Side-chain substitutions in a nanobody designed against a PemK/MazF family toxin

A surface that mixes charged and nonpolar side chains poses a chemical problem: a binder must cover the oily patches while replacing the water it strips from polar groups. Here that surface belongs to a type II toxin-antitoxin system toxin of the PemK/MazF family. All structures and effects described are computed predictions, judged at the interface, and none is measured.

Target sequence: MRGEVFRLRASRGSRGHEQSGSRYAVVVQSDQLPLSTWVVAPTSTSARPASFRPEVAIGGVSTRVLAEQAAAVDPGRLGKSVGFLGFDEMHRVDAAMRIVFAL

Starting nanobody: EVQLVESGGGLVQAGGSLRLSCAASGFTISGKPSTWYRQAPGKEREWVAAILSHGRTLYADSVKGRFTISRDNSKNTVYLQMNSLKPEDTAVYYCNVEDSPDLGDIYEYWGQGTQVTVSS

Predicted starting complex, target first:
Amino acid sequence: MRGEVFRLRASRGSRGHEQSGSRYAVVVQSDQLPLSTWVVAPTSTSARPASFRPEVAIGGVSTRVLAEQAAAVDPGRLGKSVGFLGFDEMHRVDAAMRIVFAL
Amino acid sequence: EVQLVESGGGLVQAGGSLRLSCAASGFTISGKPSTWYRQAPGKEREWVAAILSHGRTLYADSVKGRFTISRDNSKNTVYLQMNSLKPEDTAVYYCNVEDSPDLGDIYEYWGQGTQVTVSS
Repeated sequence: MRGEVFRLRASRGSRGHEQSGSRYAVVVQSDQLPLSTWVVAPTSTSARPASFRPEVAIGGVSTRVLAEQAAAVDPGRLGKSVGFLGFDEMHRVDAAMRIVFAL
Repeated sequence: EVQLVESGGGLVQAGGSLRLSCAASGFTISGKPSTWYRQAPGKEREWVAAILSHGRTLYADSVKGRFTISRDNSKNTVYLQMNSLKPEDTAVYYCNVEDSPDLGDIYEYWGQGTQVTVSS
């Protein structure tokens, strides 16, 4: 579902970057599309602030949604669902996506 | 070991030119956004020029037409050509490179800075 947050598994090729924190991905594709693809935006606690990187809370921890990294991922990249972004958080993600895509 | 080293700063008269270099080691700069920042004494750090992953360049209004950012992938180096220098360009200049090898990765690398002093 759009706004749903999943744990994001590291790719097989990224093992040299030992992950010290939890990674998440936010579903950003329309719920009205009957697709098997997962279009997501990942999160990062270490990213610099930007207008296209809205701050959200996941599991009580502040993080940033990297709208500029929105991508289609293989379903195997996603772990368990940890809930949904709030309405105001998802509104800010929408604004960030419009910036990234010049809409 | 990832490292950025700036060089090419110095003392120059107004109207003169300098070329700053930012040499990267431990990773490849090709395809990675790179930015020059500067910080004058008592002022906040400000961006100056950027070269994007695909090669497009952007400039702060205060330096447009005078400064040129470029990237030489064979030397793994980002440059800032600074022409028609003014006393207000006096600052420490910093190089920044952002690397994102996987989704959710944002690694920022900074150099130590190089001093540019423009005398009137």

Numbering is sequential along each chain and follows no antibody scheme. Substitutions are always in the nanobody, and each step is compared with the parent sequence, the best design up to that point.

Step 1 makes E108R, reversing a charge in CDR3. The starting design has no reliable placement on the toxin, so Glu108 has no known partner. The change is predicted to impair binding, and the placement remains uncertain.

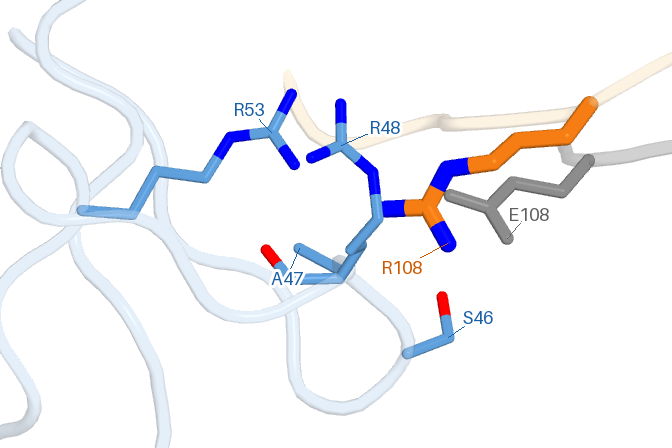
E108R near target Arg48 and Arg53, with the old side chain gray, the new one orange and target residues blue. These views use one predicted model apiece and draw its polar contacts as dashes; the text follows the consensus of the predictions, so the two can differ.

Step 2, P101I, replaces a rigid CDR3 proline, also without defined contacts. The variant is expected to be a weaker binder, with no dependable model to show why.

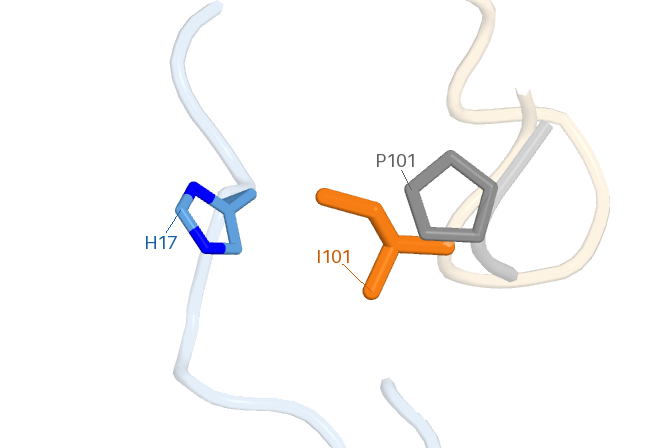
P101I with target His17.

Step 3 tries I106Y, putting an aromatic ring at another CDR3 position with unknown partners. This is predicted to be harmful, and the binding mode stays unresolved.

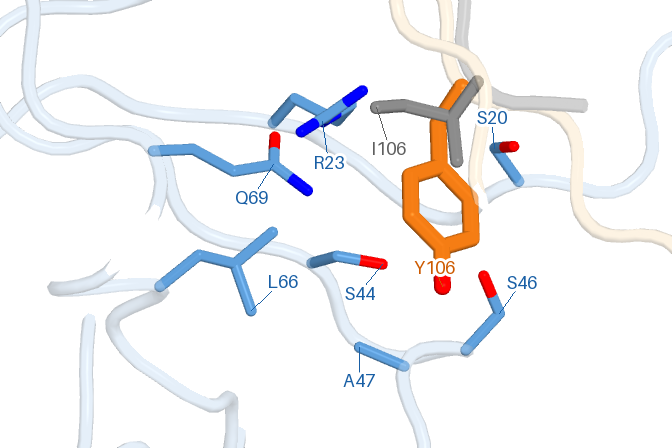
I106Y with target Ala47, Leu66 and Gln69.

Step 4, G104K, exchanges a flexible CDR3 glycine, likewise unplaced, for a long cation. Weaker binding is expected. No contacts are available to explain it, and the starting design remains the parent sequence.

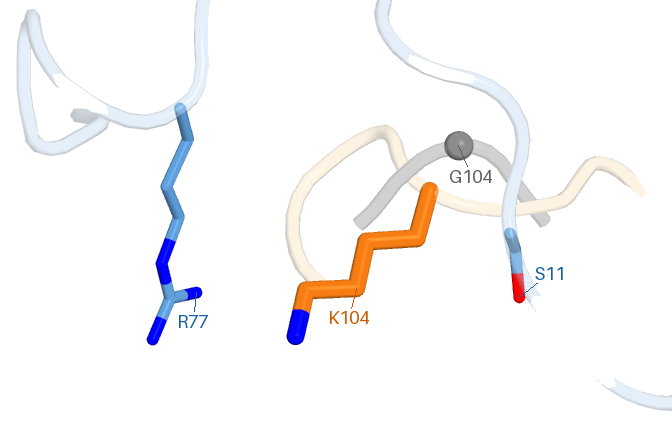
G104K with target Ser11 and Arg77.

Step 5 combines R56V + L58A + P101I, two CDR2 substitutions and one in CDR3, at positions still lacking defined contacts. The set is predicted to improve binding greatly and becomes the parent sequence. The nanobody now settles into place: Ala58 rests against target Phe52, Val56 grazes target Ile99, Val100 and Ala102, and Ile101 brushes target His17. Smaller, uncharged side chains may let CDR2 approach this nonpolar patch. P101I alone was unfavorable, which points toward the CDR2 pair, but neither member is tested separately.

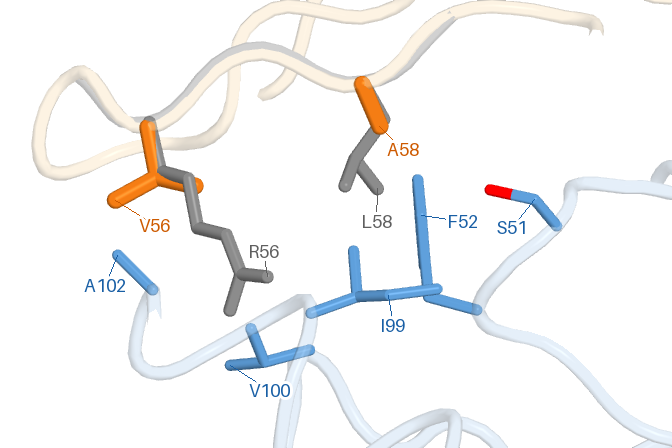
L58A and R56V with target Phe52, Ile99, Val100 and Ala102.

Step 6 makes L103Y in CDR3, where Leu103 lies against target Pro42 and Ala71 and its backbone hydrogen-bonds to target Arg23. The variant is expected to be a much weaker binder. Its placement becomes uncertain, possibly because tyrosine fits poorly in the space leucine occupies.

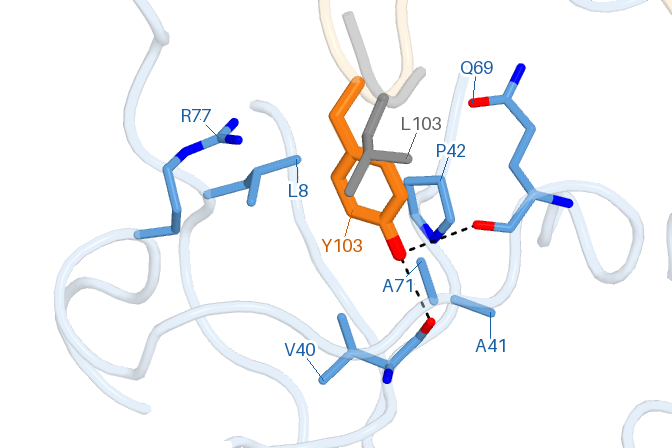
L103Y with target Leu8, Pro42 and Ala71.

Step 7 is H54N, at a CDR2 histidine hydrogen-bonded to the backbone of target Val100. The exchange is predicted to be harmless, though without gain, so His54 stays. Asparagine makes the same bond, suggesting that the polar group matters more than the ring.

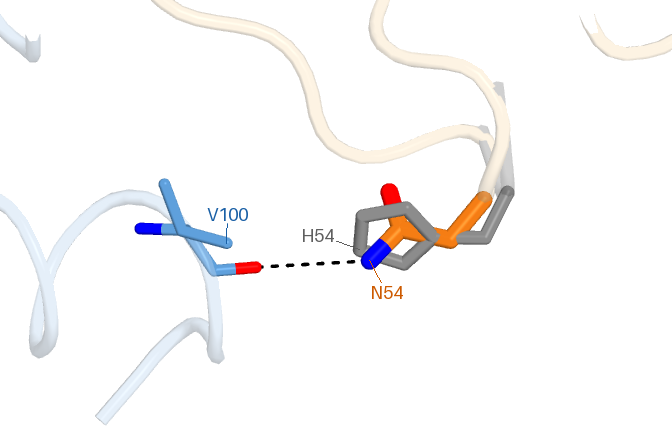
H54N with target Val100.

Step 8, L52F, enlarges a CDR2 leucine that touches target Phe52, Glu68 and Val100. It is predicted to impair binding severely. The ring keeps those neighbors and adds target Ile99, but the nanobody's Ala58 loses target Phe52. The hydrogen bond to target Gln69 also passes from Ser100 to the Asp105 backbone in CDR3. The extra bulk may push CDR2 out of its close fit.

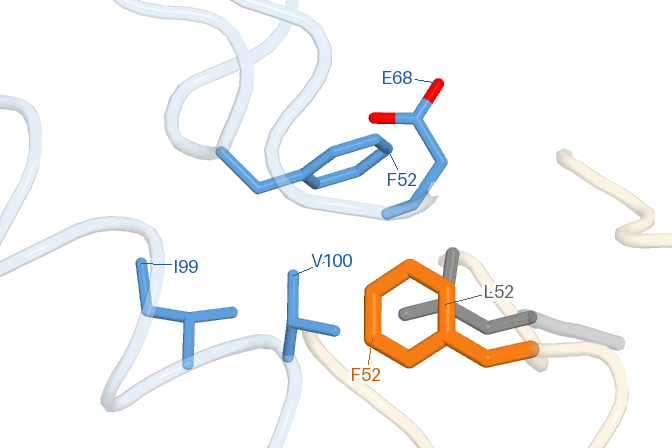
L52F with target Phe52, Glu68, Ile99 and Val100.

Step 9 joins L52F + V56L + L103Y, enlarging both leucines just examined and the valine that skims target Ile99, Val100 and Ala102. Far weaker binding is expected, and no reliable complex emerges. L52F and L103Y are each unfavorable alone, so little can be learned about V56L.

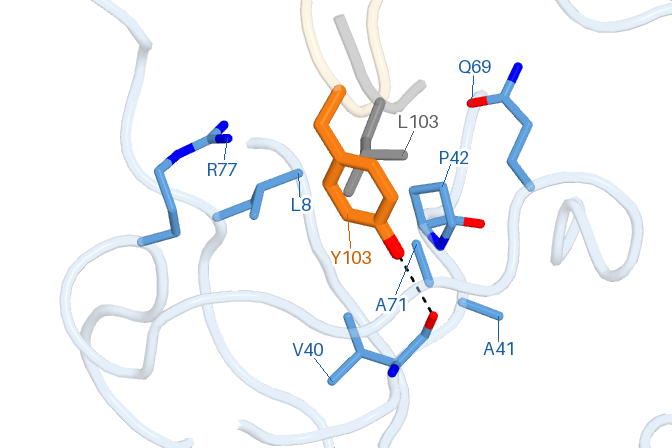
L103Y, one of the combined substitutions, with target Leu8, Pro42 and Ala71.

Step 10 tries L103F, again replacing the leucine beside target Pro42 and Ala71. This is predicted to be very harmful. Phenylalanine keeps both contacts and reaches target Leu8, Val40, Ala41 and Val73, but the backbone bond to target Arg23 disappears and the bond to target Gln69 shifts as in step 8. Since both aromatics fare badly, size or shape is a likelier cause than tyrosine's hydroxyl. Touching more residues need not mean fitting better.

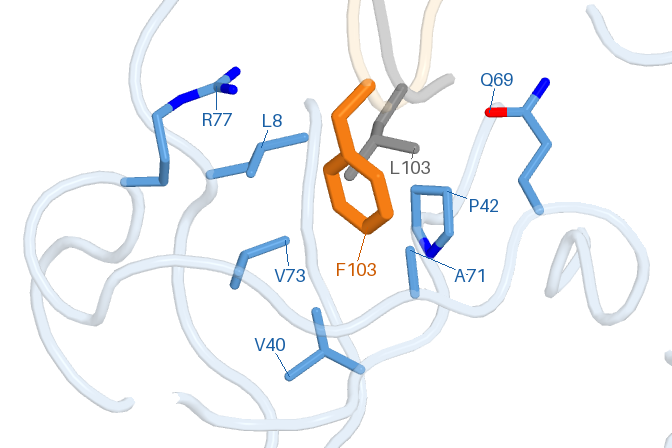
L103F with target Leu8, Val40, Pro42, Ala71 and Val73.

Step 11 alters CDR3 acids with E98N + D105I + E108D. Glu98 forms a salt bridge with target Arg53 while sitting near the like-charged target Glu68, Asp105 hydrogen-bonds to target Gln19, and Glu108 pairs with target Arg48. The combination is predicted to impair binding sharply, leaving no trustworthy placement. Neutralizing one salt-bridge partner and shortening the other could be responsible, though the effects cannot be separated.

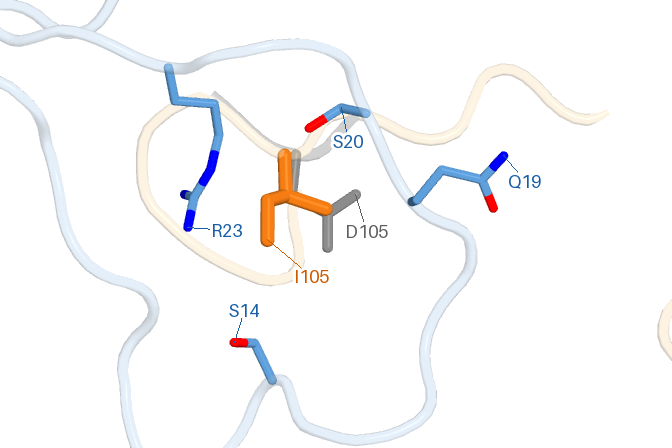
D105I, one of the combined substitutions, with target Gln19 and Arg23.

Step 12, D105T, changes only the aspartate bonded to target Gln19. Predicted binding is essentially unchanged, and Asp105 is retained. Thr105 bonds to target Gln69 through its backbone, taking over from the nanobody's Ser100, and Leu103 now touches that glutamine too. The carboxylate appears dispensable.

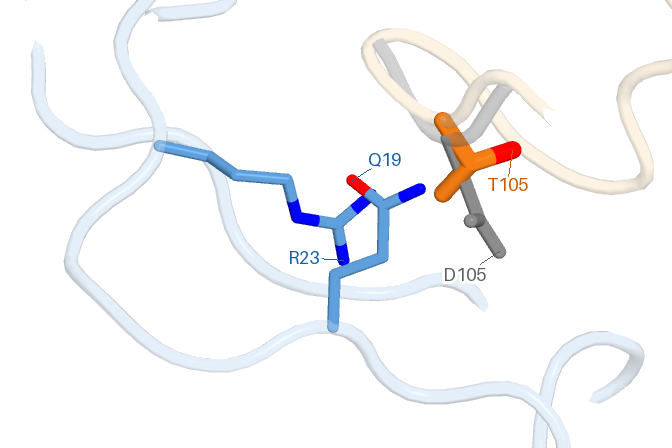
D105T with target Gln19 and Arg23.

Step 13 introduces L52F + D102T + I106W. Leu52 sits by target Phe52, while Ile106 lies against target Ala47 and Leu66. Asp102 hydrogen-bonds to the side chain and backbone of target Ser11, touches target Ser14, and forms salt bridges with target Arg23 and Arg77. A much weaker binder is expected, and its position is undefined. Losing so well-paired an acid is plausibly costly, but L52F alone could account for the result.

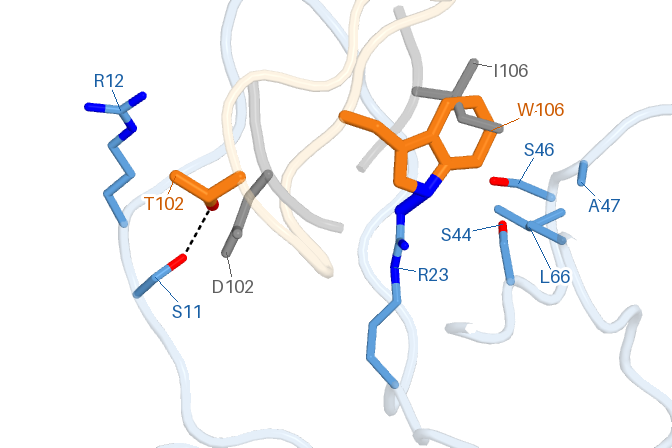
I106W and D102T with target Ser11, Arg23, Ala47 and Leu66.

Step 14 makes S100G + D105S + I106L, at CDR3 residues contacting target Gln69, Gln19 and the Ala47–Leu66 patch, respectively. These modest changes are predicted to be strongly harmful, and the model loses its defined placement. Glycine may loosen the loop, or leucine may pack differently from isoleucine, but neither is isolated.

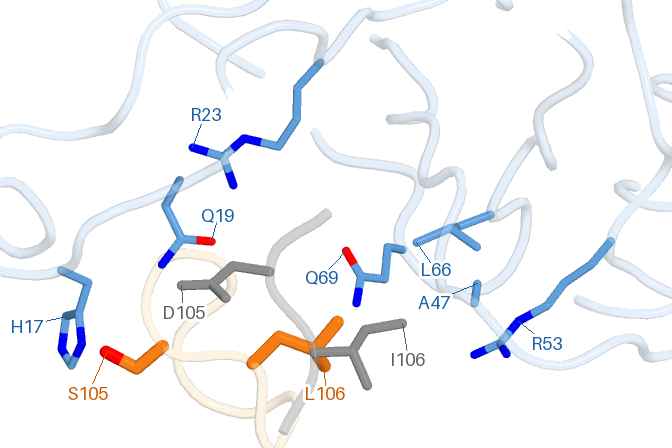
I106L and D105S with target Gln19, Ala47, Leu66 and Gln69.

Step 15, P33L, replaces a CDR1 proline that makes no consistent contact. It is predicted to be helpful and is carried into the parent sequence. Leu33 reaches target Phe52 and Glu68, probably filling unused space beside the nanobody's Leu52. The bond to target Gln69 again moves from Ser100 to the Asp105 backbone, a shift now seen with favorable, neutral and unfavorable outcomes alike.

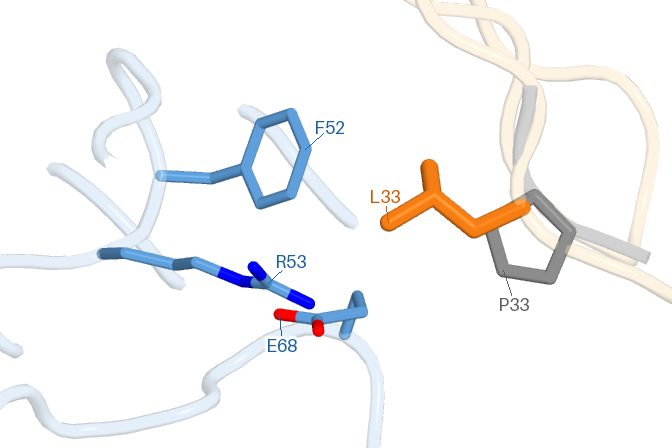
P33L with target Phe52, Arg53 and Glu68.

Step 16 applies L33F + L103D + E108D. Leu33 covers target Phe52 and Glu68, Leu103 meets target Pro42 and Ala71, and Glu108 pairs with target Arg48. The variant is expected to be a far weaker binder. It has no dependable placement. A charge in the nonpolar site of Leu103 is a plausible cause, as are crowding at position 33 and a shorter reach at 108.

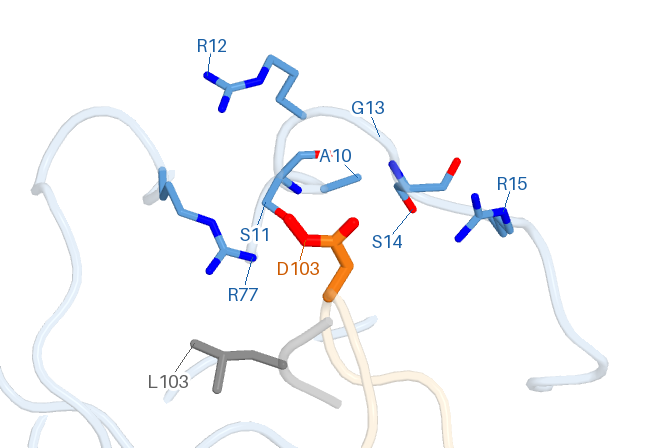
L103D, one of the combined substitutions, with target Ser11, Arg15 and Arg77.

Step 17 tests D105I alone. In this parent sequence, Asp105 forms a salt bridge with target Arg23 and a backbone hydrogen bond to target Gln69. The substitution is predicted to make no real difference and is not kept. Ile105 leans against target Arg23, while the nanobody's Ser100 regains target Gln69 and Ile101 settles on target His17. These contacts may offset the lost charge pair, and the tolerance suggests that the other substitutions drove step 11.

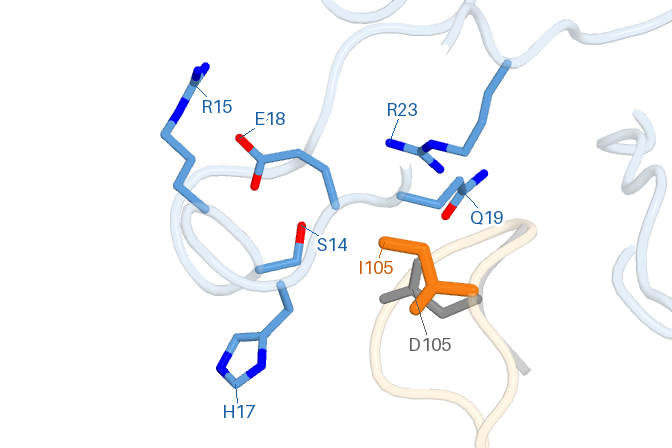
D105I with target His17, Gln19 and Arg23.

The best design overall carries P33L + R56V + L58A + P101I. It is expected to be a much stronger binder than the start, although its modelled interface is only moderately certain.

Final nanobody: EVQLVESGGGLVQAGGSLRLSCAASGFTISGKLSTWYRQAPGKEREWVAAILSHGVTAYADSVKGRFTISRDNSKNTVYLQMNSLKPEDTAVYYCNVEDSIDLGDIYEYWGQGTQVTVSS

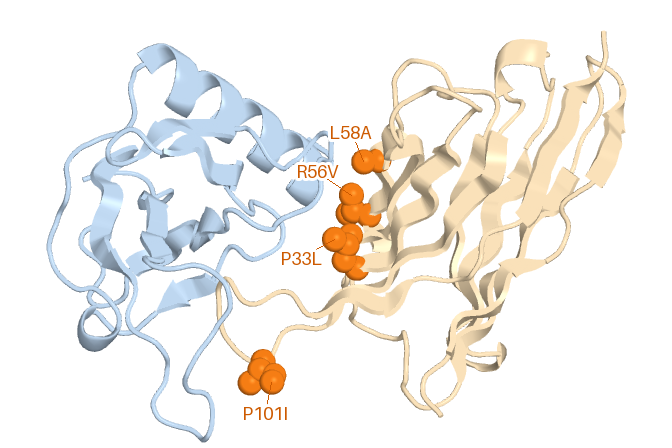
The final complex, with the target pale blue, the nanobody pale orange and side chains that differ from the start as orange spheres.

Against this toxin, the predictions favor a close aliphatic fit around target Phe52, supplied by the nanobody's Leu33, Ala50, Leu52 and Ala58, with Val56 beside target Ala102. Position 54 accepts histidine or asparagine for its hydrogen bond to the target backbone. In CDR3, they favor Leu103 against target Pro42 and Ala71, and Ile106 against target Ala47 and Leu66. The acids Glu98, Asp102 and Glu108 pair with target Arg53, Arg77 and Arg48, respectively, although none is changed alone in a well-placed complex. Framework Tyr37, Trp47 and Trp110, never varied, cover the target loop from Arg48 to Ser51. Position 105 is permissive, taking aspartate, threonine or isoleucine. The predictions argue against aromatic rings at nanobody positions 52 and 103 and, less firmly, against enlarging Ile106 or neutralizing, shortening or reversing the arginine-paired acids at 98, 102 and 108.